Engineer: The target is Rpo11, a subunit of DNA-directed RNA polymerase, or possibly one domain of it.

Target sequence: MKISNFMEISVVKKDDKTLLLEFKDESFTLTNVLREFLFKDENVLEAADFQEHPLLENPKLWVKVEKGSPITALKKAARNALKEVEQLKKEVEKTLG

Starting binder, a 93-residue minibinder: DDDDDDDEKEEELKDLKKIKESIKFFVKNFEKLREKEKSDPDASKILRRFIELAAGLFILIFRLLKDDVIDDDEYEELSDELSKIFSKYKKSN

Folding the sequences together gives this model.
């Protein structure tokens, strides 16, 4: 009951153009892929994933945008990841065919 | 004003549908892909890439909760299902 197996995401800091997320109970690998998609967006001025104390602290993702909300850029990056998942389903079907 | 909100909610409903279908699809096929890995490196690449892309799904599920498209129970269910695939992959590797 008190034990949860799902990842939790929290907003550490947010202002008009910046967002800092923390990914609780998760390895560093998840933030790398989001950073990859964020870098492809011309509206994203800064994107960084880091873990200040690898053994004691959760991974974080920093996003800074030029226009609009960093939430919009984050959603866009995540939707690009989802789009690739849909393509991956086709590869599964081919491989298991 | 609210015109953008309507478009975004419609997009988030599409996101939700795609996320549910993708989780169900990979839950259904996870063990088959693990077995196929023994003989086909393409299966290994597919599983690894899905795990890498799962971050995007977690973000969208989180945003669906924050945007009131899903409630806490749905959020926990989706996040838990996705986390279980991730955990199974990491324990085996």
């Amino acid at each position: 009951m008190k034990i949860s197996n799902f990842m939790e995401i929290s907003v550490v800091k947010k202002d008009d153009k910046t967002l800092l997320l923390e990914f609780k109970d998760e390895s560093f690998t998840l933030t790398n892929v989001l950073r990859e998609f964020l870098f492809k967006d011309e509206n994203v001025l800064e994107a960084a994933d880091f873990q200040e104390h690898p053994l004691l602290e959760n991974p974080k993702l920093w996003v800074k945008v030029e226009k609009g909300s960093p939430i919009t850029a984050l959603k866009k990056a995540a939707r690009n990841a989802l789009k690739e998942v849909e393509q991956l389903k086709k590869e599964v079907e081919k491989t298991l065919g | 004003d609210d015109d953008d909100d309507d478009d975004e909610k419609e997009e988030e409903l599409k996101d939700l549908k795609k996320i549910k279908e993708s989780i169900k699809f990979f839950v259904k096929n996870f063990e088959k892909l693990r077995e196929k890995e023994k003989s086909d490196p393409d299966a290994s690449k597919i599983l690894r890439r899905f795990i890498e892309l799962a971050a995007g799904l977690f973000i969208l599920i989180f945003r669906l909760l924050k945007d009131d498209v899903i409630d806490d129970d749905e959020y926990e269910e989706l996040s838990d299902e996705l986390s279980k695939i991730f955990s199974k992959y990491k324990k085996s590797n």

Where does it sit?

Analyst: Its three helices cover a largely hydrophobic site: the target's helices around L30 and from I71 to L96, nearby strands and the N-terminal loop. Every structure and outcome here is computed, not measured in an assay.

Engineer: The first candidate changes the binder's I to V at position 46 and D to G at 80. I46 touches target L88, E91, V92 and T95; D80 grazes N5 and F6. What happens?

Analyst: It ranks about level with the start, which stays the best design so far. V46 keeps all those partners except T95, suggesting that contact is dispensable.

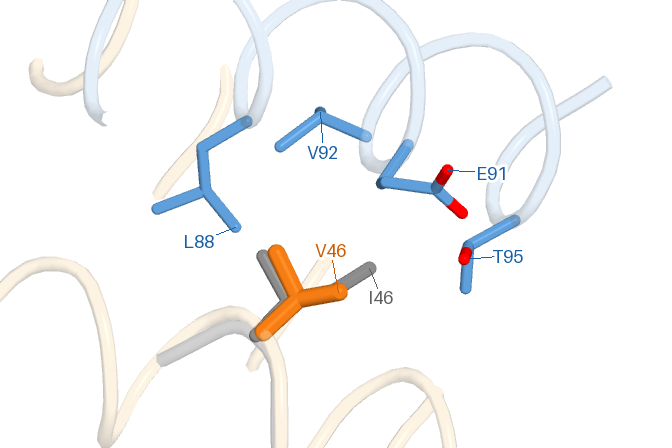
I to V at position 46 beside target L88, E91, V92 and T95, with the old side chain gray, the new orange and target residues blue. In every panel, a dashed line is a polar contact in that particular model; the text follows the consensus of the predictions, so the two can differ.

Engineer: What about R to W at 63, Y to S at 75 and F to R at 86? The originals touch target I71 and K75, F6, and L30, respectively.

Analyst: Computed binding hardly moves, so none is kept. W63 retains its partners without facing K75 with a like charge, S75 leaves F6, and R86 trades L30 for a salt bridge to target D25 and a hydrogen bond to S27. Gains and losses may cancel.

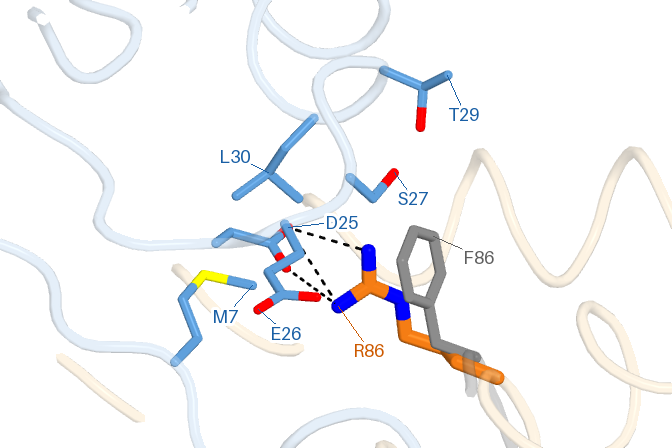
F to R at position 86, with target D25, S27 and L30.

Engineer: And E to R at 11 with F to M at 50? E11 lies against target R79, F50 against V85.

Analyst: That candidate ranks lower. R11 brings positive charge near R79, M50 shifts to target L88, and binder F26 loses L88 and V92. Repulsion or disturbed packing could be responsible.

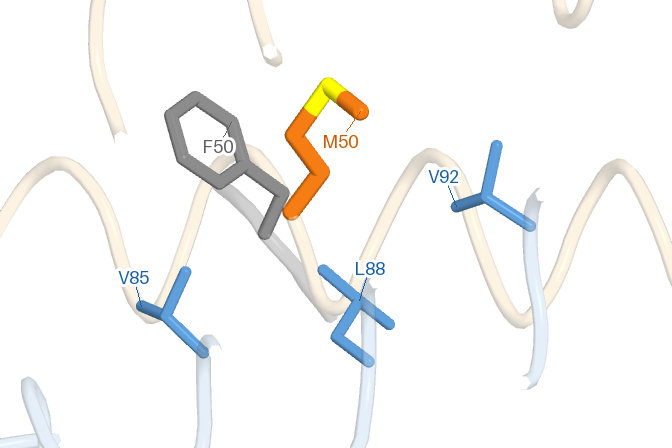
F to M at position 50, with target V85, L88 and V92.

Engineer: Suppose E to R at 11 comes with D to E at 42 and S to R at 83. D42 skims target T95; S83 touches F6 and hydrogen-bonds to M7's backbone.

Analyst: This is expected to enhance affinity, and it becomes the best design so far. R83 lies against target F6 and hydrogen-bonds to its backbone, and binder F58 also reaches F6. R11 stays by R79, while E42 approaches the like-charged E91. A better grip on the loop is plausible, though no mutation is isolated.

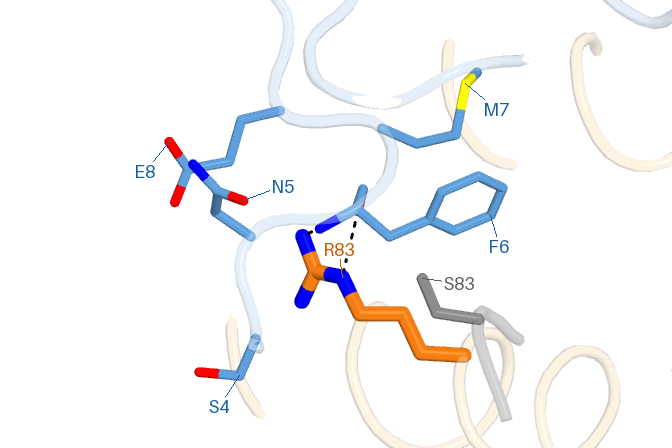
S to R at position 83, with target S4, F6 and M7.

Engineer: Building on that, take A to V at 55, L to A at 60 and F to Y at 62. A55 meets target L30 and L34; L60 meets A78, R79 and L82; F62 meets I9 and V11.

Analyst: Computed binding goes down. V55 exchanges L34 for V33, A60 only brushes A78, and Y62 loses V11. Shrinking the leucine probably leaves a gap against the target helix.

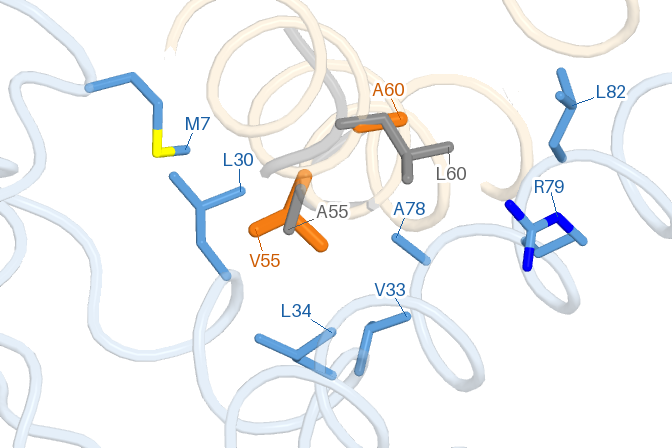
A to V at position 55 and L to A at 60, with target L30, L34, A78 and L82.

Engineer: How about E to A at 21 and L to D at 53? E21 grazes target K89; L53 nestles among F37, A81, E84 and V85.

Analyst: It comes out behind in the prediction, and the pose shifts. D53 loses F37 and A81 and sits near the negative E84. A carboxylate likely suits this greasy patch poorly.

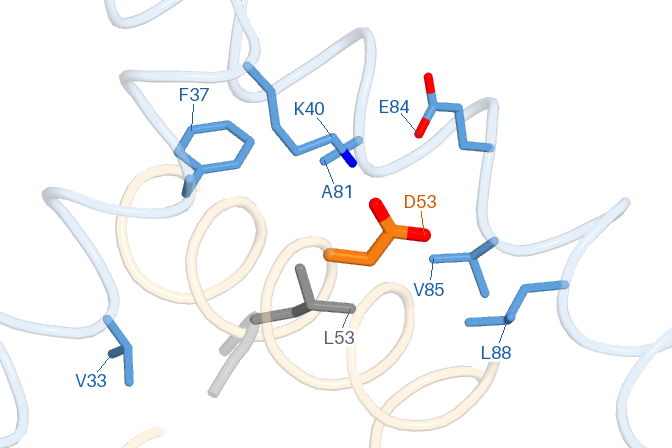
L to D at position 53, with target F37, A81, E84 and V85.

Engineer: Consider F to Y at 50, F to M at 62 and R to G at 83. They currently hold target V85, I9 and V11, and F6, respectively.

Analyst: The candidate ranks far lower. Y50 adds L88, but M62 loses V11, and G83 gives up the hydrogen bond and most contact with F6. Glycine also tends to destabilize helices, which may contribute.

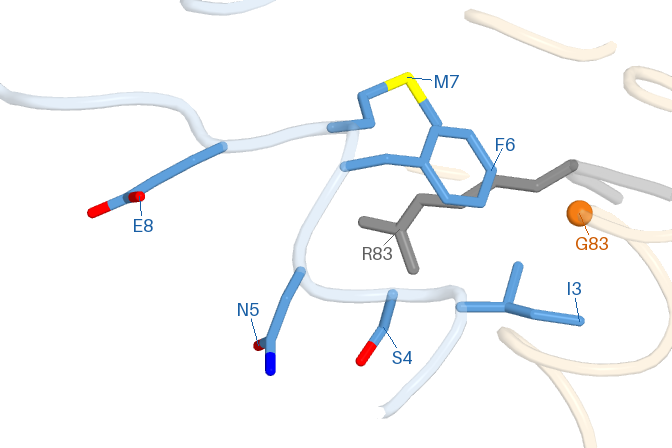
R to G at position 83, with target I3, F6 and M7.

Engineer: What of I to L at 46, E to D at 52 and I to S at 59? I46 touches target L88, E91, V92 and T95; E52 touches V33; I59 reaches I9, F23, L34, L74 and A78.

Analyst: Predicted binding falls sharply. L46 keeps its partners, D52 only skims T29 and V33, and S59 retains just L34. A small polar residue in that hydrophobic pocket is the likeliest cause.

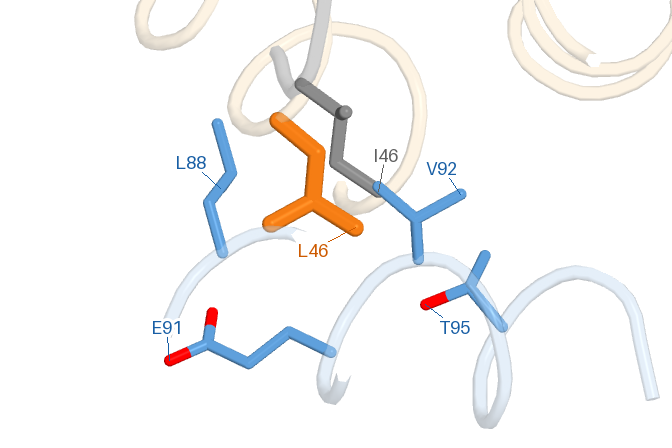
I to L at position 46, with target L88, E91, V92 and T95.

Engineer: Now E to D at 8, A to L at 43 and I to L at 51. Binder E8 forms salt bridges with target K75 and R79; A43 grazes T95, and I51 grazes L30.

Analyst: These are expected to reduce affinity greatly, and the pose moves. L43 settles against T95, but D8 and L51 have no stable partner. Aspartate may be too short for those bridges, though the shift blurs the cause.

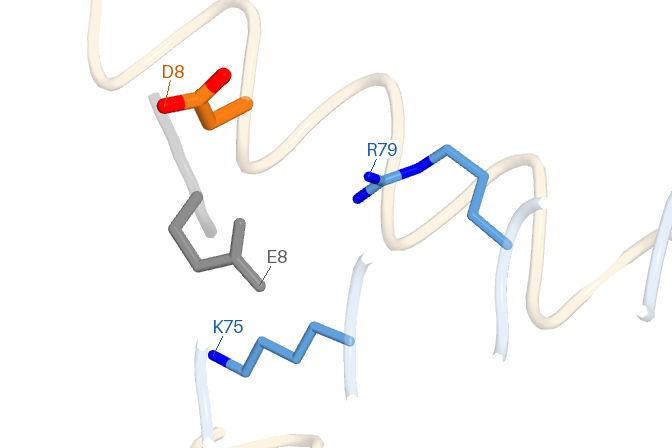
E to D at position 8, with target K75 and R79.

Engineer: And F to W at 62 with K to R at 66? F62 rests on target I9 and V11; K66 has no lasting contact.

Analyst: The ranking is essentially unchanged, so neither is kept. W62 adds target L21, R66 finds no partner, and binder F58 loses F6. The larger ring apparently fits, without a net gain here.

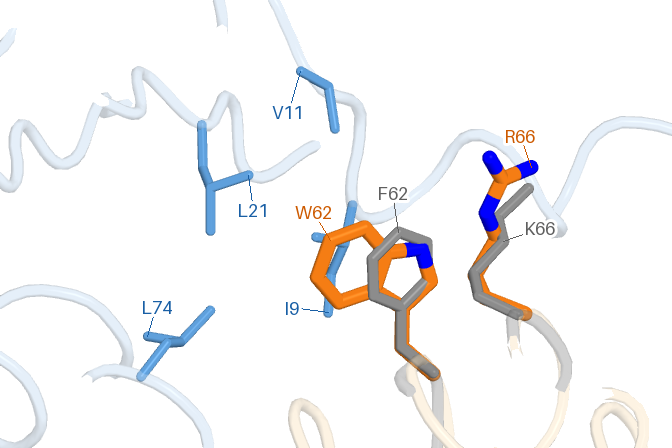
F to W at position 62 and K to R at 66, with target I9, V11 and L21.

Engineer: What if F to W at 62 accompanies A to I at 55, where alanine touches target L30 and L34?

Analyst: This comes out ahead in the prediction and becomes the best design so far. I55 adds target F23 and T31, and W62 again reaches L21. Since tryptophan brought no gain alongside R66, isoleucine filling spare room probably matters, perhaps together with the ring.

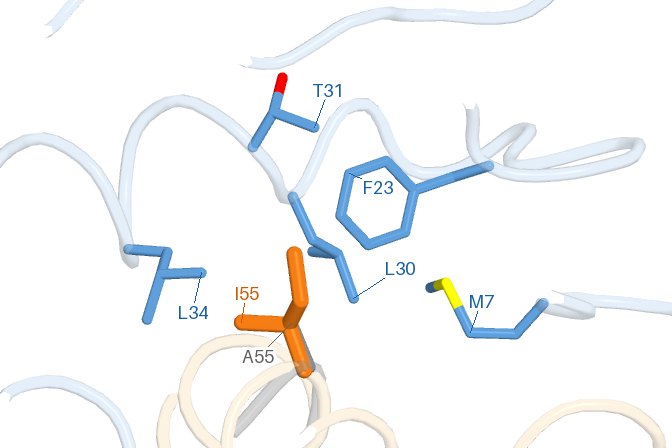
A to I at position 55, with target F23, L30, T31 and L34.

Engineer: From there, take R to F at 49 and D to G at 80. R49 forms a salt bridge with target E84 and touches L88; D80 now touches I3.

Analyst: Computed binding goes down steeply. The pose shifts, F49 lands on target T29, and G80 loses contact. Glycine at 80 was tolerated earlier, so suspicion falls on the missing salt bridge.

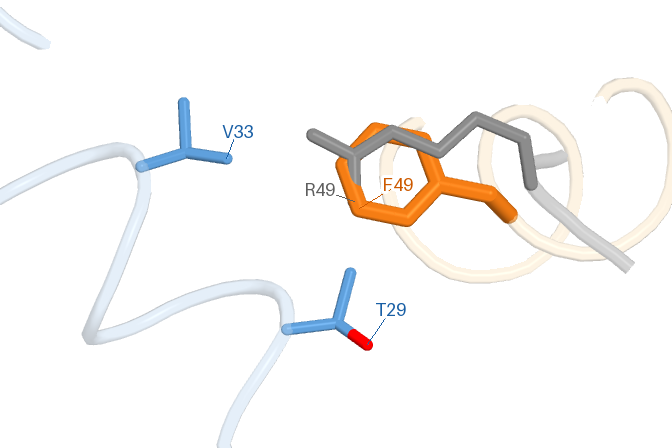
R to F at position 49, with target T29 and V33 and the old binder overlaid on the new pose.

Engineer: How does R to F at 49 fare with K to E at 18 and E to K at 76? K18 touches target L82; E76 sits near the target's like-charged E8.

Analyst: It ranks far lower, also with a shifted pose. F49 meets T29 and V33, K76 has no steady partner, and E18 faces the target's negative E86. That repulsion may compound the lost bridge.

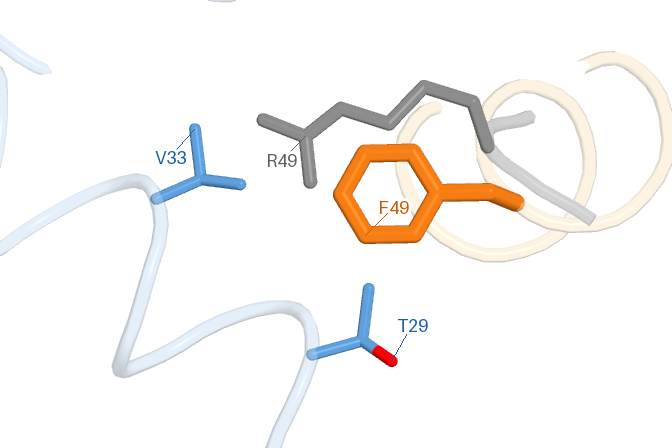
R to F at position 49, with target T29 and V33, the old binder superimposed on the new pose.

Engineer: What about R to L at 63 and K to E at 90? R63 lies against target I71 and the like-charged K75; K90 hydrogen-bonds to S27 and touches F28.

Analyst: The pair is expected to reduce affinity. L63 adds L74, but E90 only brushes S27 and F28, and binder I55 loses F23 and T31. Those losses may outweigh the relieved repulsion.

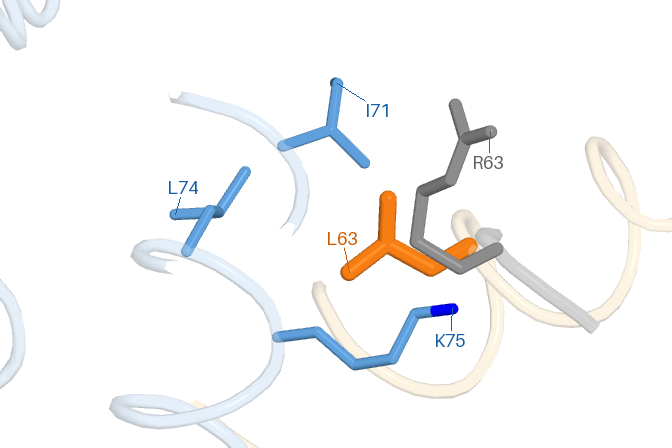
R to L at position 63, with target I71, L74 and K75.

Engineer: And S to A at 22 with R to F at 49? S22 lightly contacts target L82, V85 and K89, while R49 pairs with E84.

Analyst: It falls far behind in the prediction. A22 still skims V85 and K89, while F49 meets T29 and V33 in a displaced pose. Every F49 candidate shifts and drops, suggesting the arginine anchors the binder.

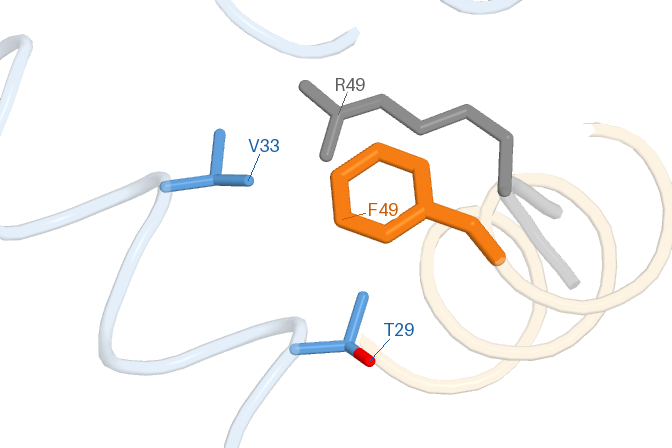
R to F at position 49, with target T29 and V33 and the old binder aligned to the new pose.

Engineer: Take I to L at 59, L to Q at 64 and E to K at 76. I59 fills its pocket between the target's strands and helices, L64 has no stable target contact, and E76 neighbors target E8.

Analyst: Computed binding goes down. L59 keeps L34, L74 and A78 but loses I9 and F23; Q64 finds no partner, and K76 grazes N5. Pocket shape may matter, although Q64 could also disturb the binder's fold.

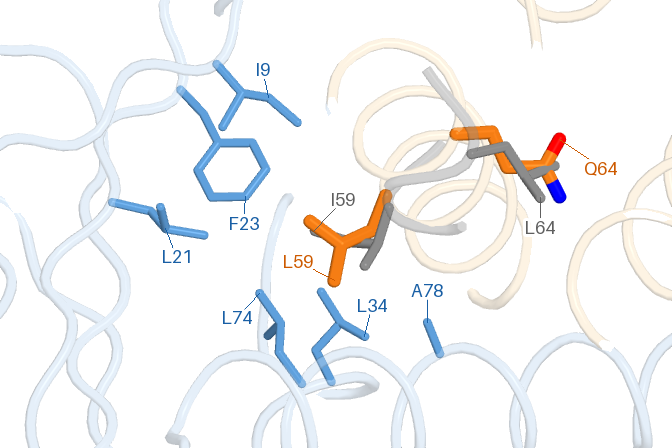
I to L at position 59 and L to Q at 64, with target I9, F23, L34, L74 and A78.

Engineer: Which design is best overall?

Analyst: The one carrying E to R at 11, D to E at 42, A to I at 55, F to W at 62 and S to R at 83. It ranks higher than the start, with a confidently predicted interface.

Final sequence: DDDDDDDEKERELKDLKKIKESIKFFVKNFEKLREKEKSDPEASKILRRFIELAIGLFILIWRLLKDDVIDDDEYEELSDELRKIFSKYKKSN

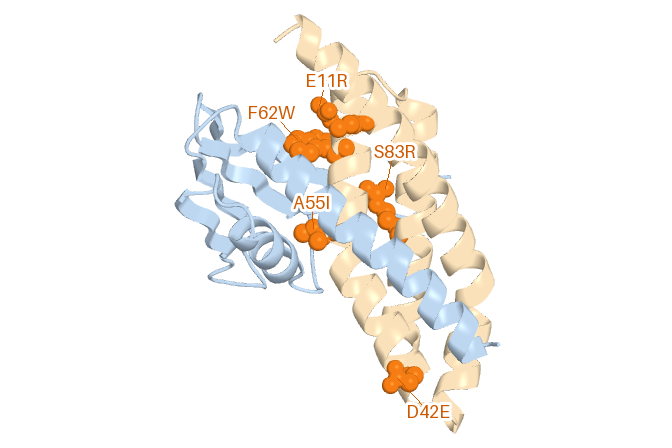
The final complex, with the target pale blue, the binder pale orange and side chains that differ from the start as orange spheres.

Engineer: So what does this target want?

Analyst: The predictions favor a well-filled hydrophobic center: binder I55 and I59 around target F23 and L34, L53 and L60 along the long helix, and a large aromatic at 62 over I9 and V11. Around it, they favor binder R49 paired with target E84, E8 reaching K75 and R79, and R83 and K90 holding the loops at F6 and S27. They disfavor phenylalanine at 49, small or polar residues in the center, and shortened side chains at 8 and 83. Because mutations always come in groups, each single-position preference remains an inference.